Student: The target is nitrogen regulatory protein P-II from Pseudomonadota: MNTGAPLTKVLVIICEEALEPLLSRDIVACGAKGYSVATVRGRGHRGVRDAQWLLSSNVRFEILCTPEEAQSIAEQVRGKYERNFGLVLFCMDASTLDGI

The starting design is a 93-residue minibinder: MIKEVTLYVILNEDFLKIIFDTGDDYKVLEVNAKKGEAIIVKDGKKIKGYQEDVEEYLGVDVEEVLEEAKKANGKASLYGYLDEDKNKVYLER

Co-folded model of the target and the binder:
Amino acid sequence: MNTGAPLTKVLVIICEEALEPLLSRDIVACGAKGYSVATVRGRGHRGVRDAQWLLSSNVRFEILCTPEEAQSIAEQVRGKYERNFGLVLFCMDASTLDGI
Amino acid sequence: MIKEVTLYVILNEDFLKIIFDTGDDYKVLEVNAKKGEAIIVKDGKKIKGYQEDVEEYLGVDVEEVLEEAKKANGKASLYGYLDEDKNKVYLER
């Protein structure tokens, strides 16, 4: 019953946990129809790395969207946050399941 | 001039991370509350300082923020107002 433009991309954004509330707001503001978030964990390098007050606690956003939405969201998120935060962004292709 | 602000805070042991959000812009700070040491992230650069530098920069009382984060089990959104003329943040209860 969904007649909108095809949602053929999953935009993936990985960032530190502290950024989650700002990204959640911004993703919706860009017009995303929905997204999911999962906590992911990584291990930082030992030694004198300045960013290592805590072991990395990251979140992974997955946004099912159109190609145009993926591009727009990625551009806005990078433009606002990339200077001050580590971000990983990429897209995956997706098919929605229709009857038959 | 009075401006709505939100502080997104994460506390792990004695390390407090603050994202200070005015809607149009944000500031990123980290405080080691046990040592009174701080890192201010500005234009992609990490500037080392002290807890007092964070308080002057944001207009917040870091001990108040720390207490609210503890009450929220280490993760909170703290809402308030910034008096830009006085550089003073007033947190809502």

How does it sit?

Tutor: Every structure and outcome here is a computed prediction, not a laboratory measurement. The binder lays its strands across the target's helices. Binder Y8, I10, I19 and V28 cover a patch that includes target A18, P21, L22 and F85, while binder Y26 hydrogen-bonds to target N84 and the K80 backbone. Salt bridges link binder K17 to target E16, binder D21 to target R25, and binder K75 to target E17 and E20.

Student: The first mutant has V28A, N32F and V41Y. Binder V28 touches target F85, V41 touches target N84, and N32 has no stable partner. Does this improve or worsen predicted binding?

Tutor: Neither; it looks neutral, so the starting design remains the parent, the best design so far. Both replaced valines' contacts survive, suggesting some tolerance for size changes.

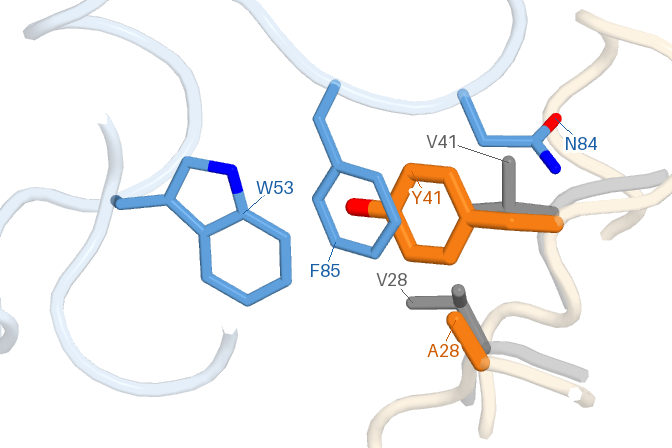
V41Y and V28A near target W53, N84 and F85, with old side chains gray, new ones orange and target residues blue. Each close-up shows one of several predicted models, with close polar atoms joined by dashes; the text follows the consensus of the predictions, so the two can differ.

Student: Binder V5, in the first strand, has no lasting target contact. Does V5A weaken or strengthen binding?

Tutor: It strengthens predicted binding, and this mutant becomes the parent. Alanine has no partner either, so contacts don't explain the gain.

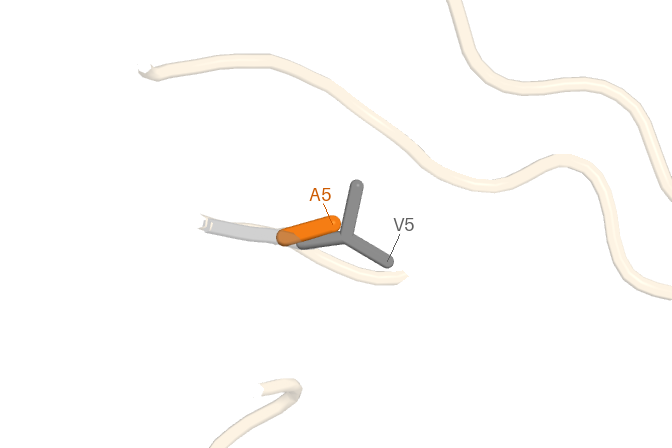
V5A, with no target residue close enough to draw.

Student: Binder N12 grazes target L55, L16 has no partner, and E30 rests on target W53. Is N12W with L16W and E30L beneficial, detrimental or neutral?

Tutor: Strongly detrimental in the prediction. No reliable pose emerges. Two bulky tryptophans may be hard to accommodate, but no substitution can be singled out.

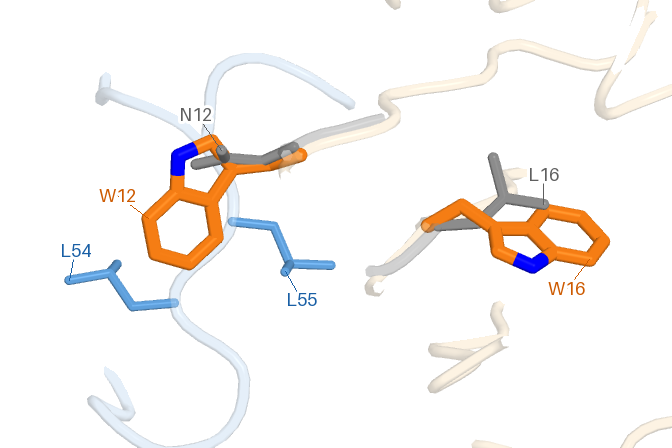
N12W and L16W laid onto the parent's pose, near target L54 and L55.

Student: Binder K46 just brushes target D50 and Q52. Is K46H good or bad for binding?

Tutor: Very bad, as modelled. Histidine finds no steady partner, and binder F15 loses its contact with target W53. Perhaps a long, flexible side chain suits this edge better in this parent.

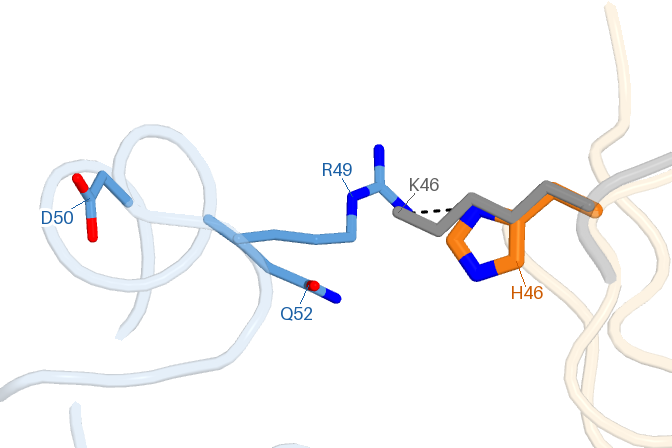
K46H near target R49, D50 and Q52.

Student: Binder F15 meets target W53, I19 meets target A18, L19, L22 and F85, and I39 skims target Q52 and W53. What do F15V, I19V and I39A together do to affinity?

Tutor: They lower predicted affinity. Positions 15 and 39 disengage, and V19 misses target L19, although binder Y26 gains target L22. Trimming three hydrophobic side chains probably sacrifices too much packing.

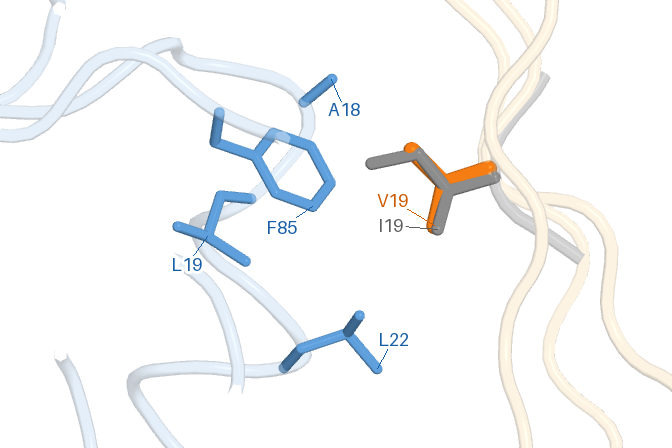
I19V among target A18, L19, L22 and F85.

Student: Binder F15 and E30 both touch target W53, and K75 pairs with target E17 and E20. Do F15L, E30R and K75Y improve or worsen binding?

Tutor: They worsen predicted binding greatly. The binder can't be placed with confidence. Tyrosine cannot replace lysine's salt bridges, which may contribute, as may the other substitutions.

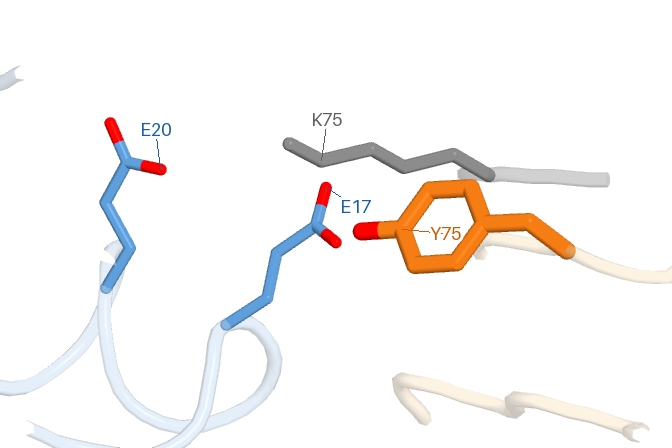
K75Y beside target E17 and E20.

Student: Binder Y8 covers target P21 and L22, L16 has no partner, and Y26 nestles among target K80, Y81, N84 and F85. Do Y8N, L16M and Y26L weaken or strengthen binding?

Tutor: They sharply weaken modelled binding, leaving no trustworthy pose. Removing two aromatic rings, along with tyrosine's hydrogen-bonding hydroxyl at 26, is a plausible cause.

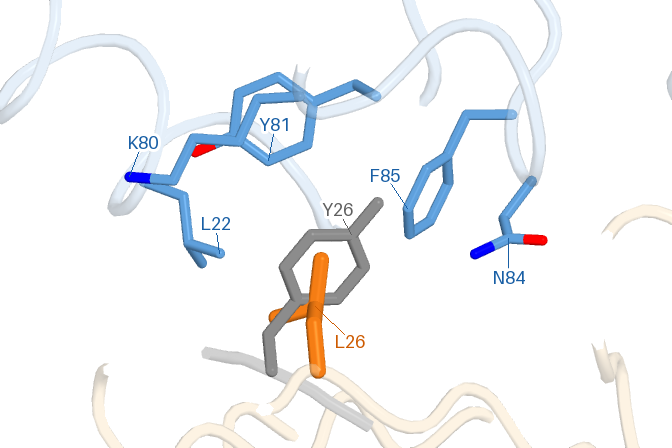
Y26L among target L22, K80, Y81, N84 and F85.

Student: Take I19V alone, where isoleucine touches target A18, L19, L22 and F85. Beneficial, detrimental or neutral?

Tutor: Neutral by prediction, so the parent keeps isoleucine. Valine again misses target L19, while binder Y26 gains target L22. The earlier triple mutant's decline therefore probably involves F15V, I39A or the combination.

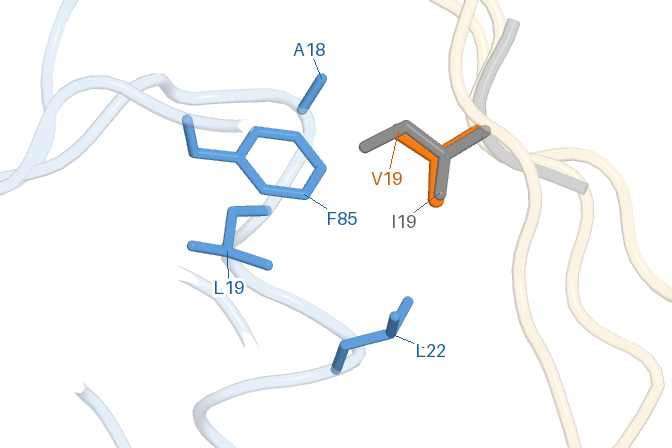
I19V beside target A18, L19, L22 and F85.

Student: Binder V28 leans on target F85. Is V28I good or bad for binding?

Tutor: Bad, as computed. Isoleucine keeps that contact and also reaches target N84. Since alanine is tolerated in the first mutant, the added bulk may crowd this spot.

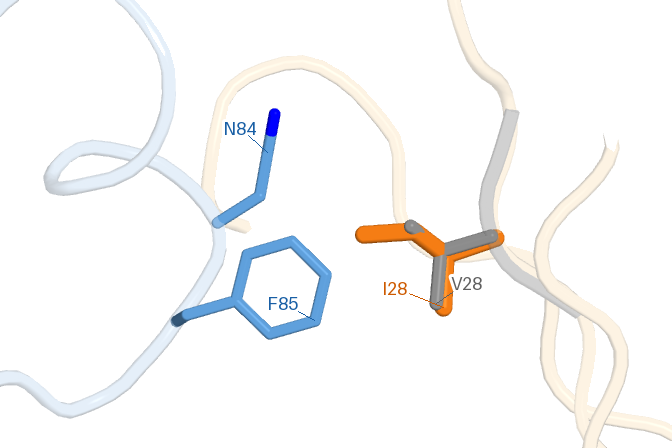
V28I against target N84 and F85.

Student: What does K46E do to affinity, replacing the lysine that grazes target D50 and Q52?

Tutor: It leaves expected affinity about unchanged and isn't kept. Glutamate touches target G47, hydrogen-bonds to the target's V48 backbone and forms a salt bridge with its R49, which binder E30 and I39 also engage. The cost of ordering that segment and shedding water may offset these gains. Positive charge at 46 seems unnecessary.

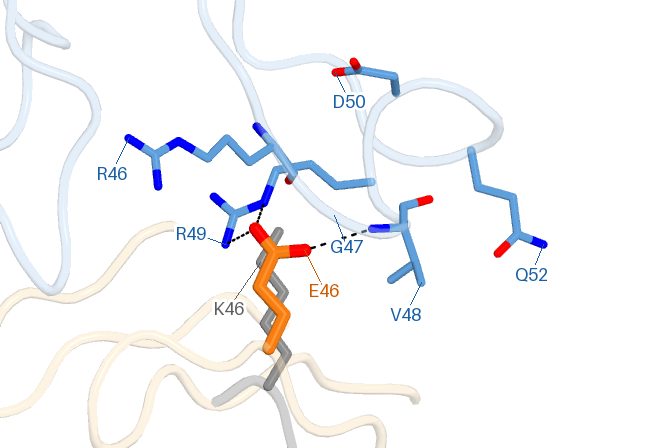
K46E near target G47, V48, R49, D50 and Q52.

Student: In this parent, binder N32 lies against target W53. Does N32D improve or worsen binding?

Tutor: It worsens predicted binding severely. Aspartate leaves the tryptophan, and binder K75 loses its bridge to target E20, despite new contacts from binder G23 and Y26 to target K80 and L22. A negative charge may be less welcome beside that ring than a neutral amide.

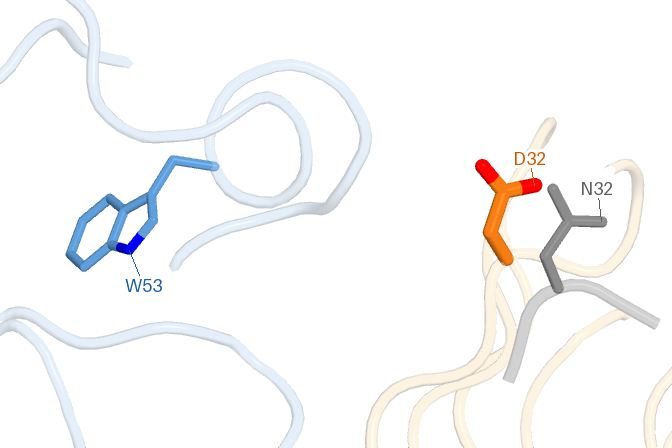
N32D near target W53.

Student: Binder F15 and N32 contact target W53, and K75 bridges target E17 and E20. Do F15Y, N32W and K75Y weaken or strengthen binding?

Tutor: They weaken computed binding greatly. The pose shifts, positions 15 and 32 lose contact, and Y75 only skims target P21. Both mutants carrying K75Y fare badly, which suggests the salt bridges matter, though neither isolates it.

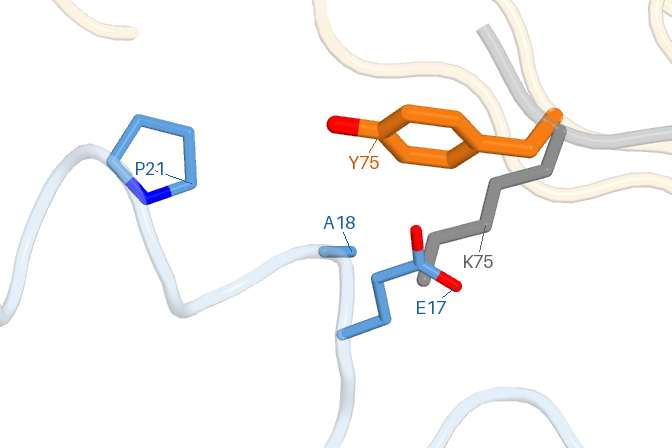
K75Y near target E17, A18 and P21, with the parent laid onto the mutant's pose.

Student: Binder N12 brushes target L55, D43 brushes target R83 and N84, and Y26 hydrogen-bonds to target K80 and N84. Is N12W with Y26W and D43Q beneficial, detrimental or neutral?

Tutor: Highly detrimental, the prediction says. Without a dependable pose, a poor fit for either tryptophan is only a guess.

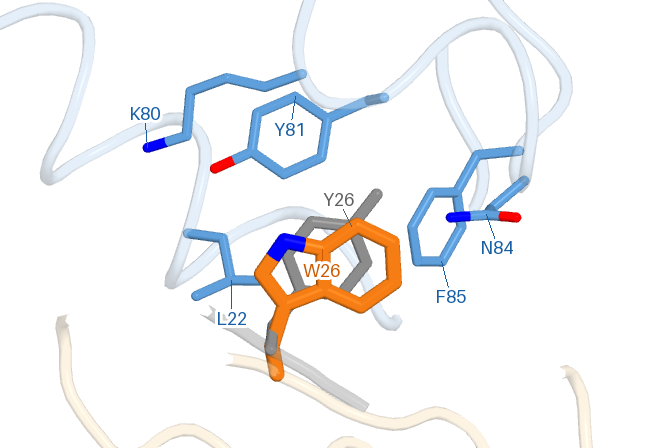
Y26W among target L22, K80, Y81, N84 and F85.

Student: Binder Y8 touches target P21 and L22, I10 touches target E17, A18 and S56, and K46 grazes target D50 and Q52. Are Y8H, I10V and K46H together good or bad for binding?

Tutor: Good, as predicted, and this becomes the parent. H8 keeps both partners, V10 keeps only target A18, and H46 has none. Binder Y26 gains target L22, while F15 loses target W53. Since K46H alone is very harmful, smaller residues at 8 or 10 may seat the binder better and change what 46 tolerates, but their effects can't be separated.

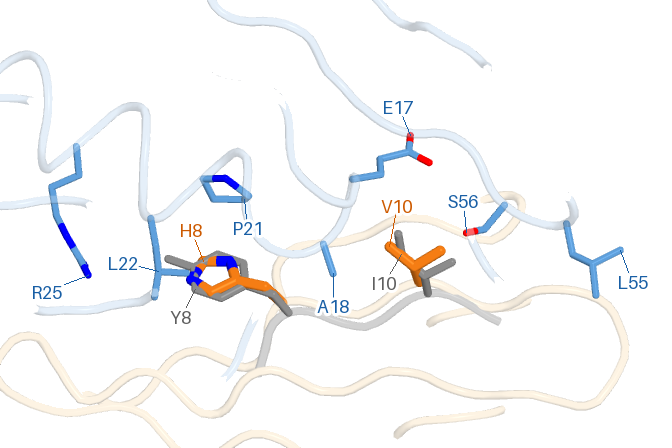
Y8H and I10V near target E17, A18, P21, L22 and S56.

Student: Binder E92 sits in a loop with no regular target contact. What does E92N do to affinity?

Tutor: It leaves predicted affinity about the same, and the parent stays. Asparagine also has no partner, which probably explains why.

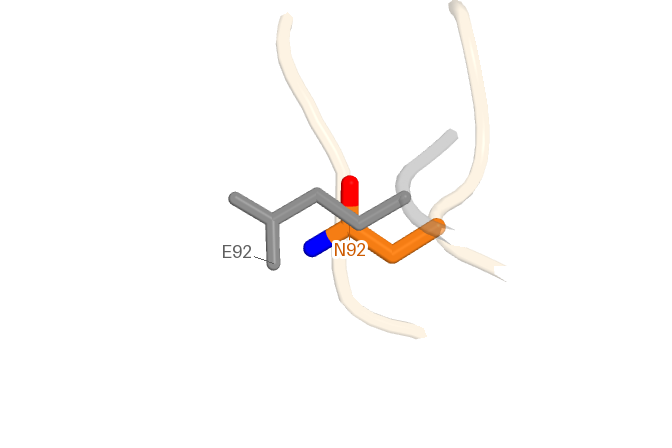
E92N, with no target residue near enough to show.

Student: Binder Y26 now touches target L22, K80, Y81, N84 and F85, with its hydrogen bonds intact. Does Y26W alone improve or worsen binding?

Tutor: It worsens modelled binding greatly. Tryptophan still meets target K80, Y81 and F85, but loses L22, N84 and the hydrogen bonds, though binder E30 gains target W53. The site apparently suits tyrosine's size and hydroxyl.

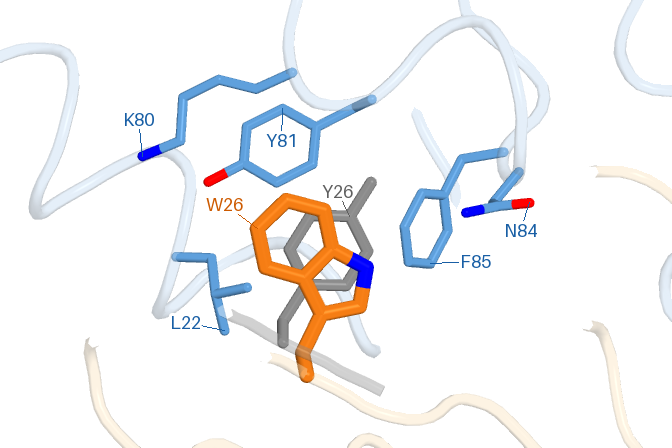
Y26W beside target L22, K80, Y81, N84 and F85.

Student: Which design is best overall?

Tutor: The one carrying V5A, Y8H, I10V and K46H, predicted to be far better than the start, with a confident interface: MIKEATLHVVLNEDFLKIIFDTGDDYKVLEVNAKKGEAIIVKDGKHIKGYQEDVEEYLGVDVEEVLEEAKKANGKASLYGYLDEDKNKVYLER

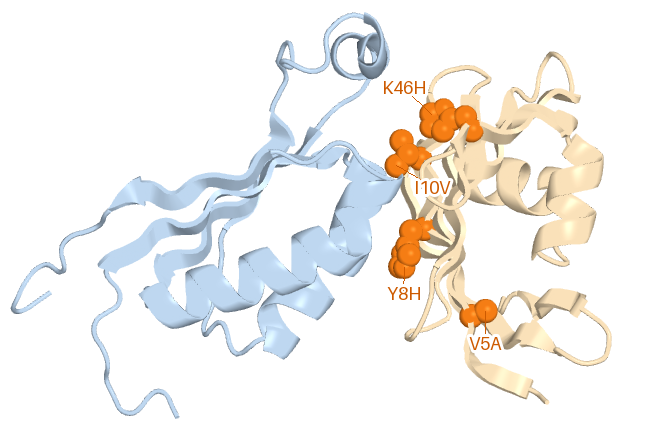
The final complex, target pale blue and binder pale orange, with side chains that differ from the start as orange spheres.

Student: So what does this target want from a binder?

Tutor: The predictions favor tyrosine at binder position 26, hydrogen-bonded to target K80 and N84. They favor modest hydrophobic side chains over target A18, L22 and F85: valine at 10 and 28, and isoleucine or valine at 19. A ring at 8 covers target P21 and L22. Around this core, binder K17, D21 and K75 complement the target's charges, binder V41 and G44 hold target N84, and binder N12 hydrogen-bonds to the target's L55 backbone.

They disfavor extra bulk at 26 or 28, aspartate at 32 and K46H on its own. Less certainly, since the evidence comes from combined substitutions, they disfavor tryptophan at 12 and giving up the lysine at 75.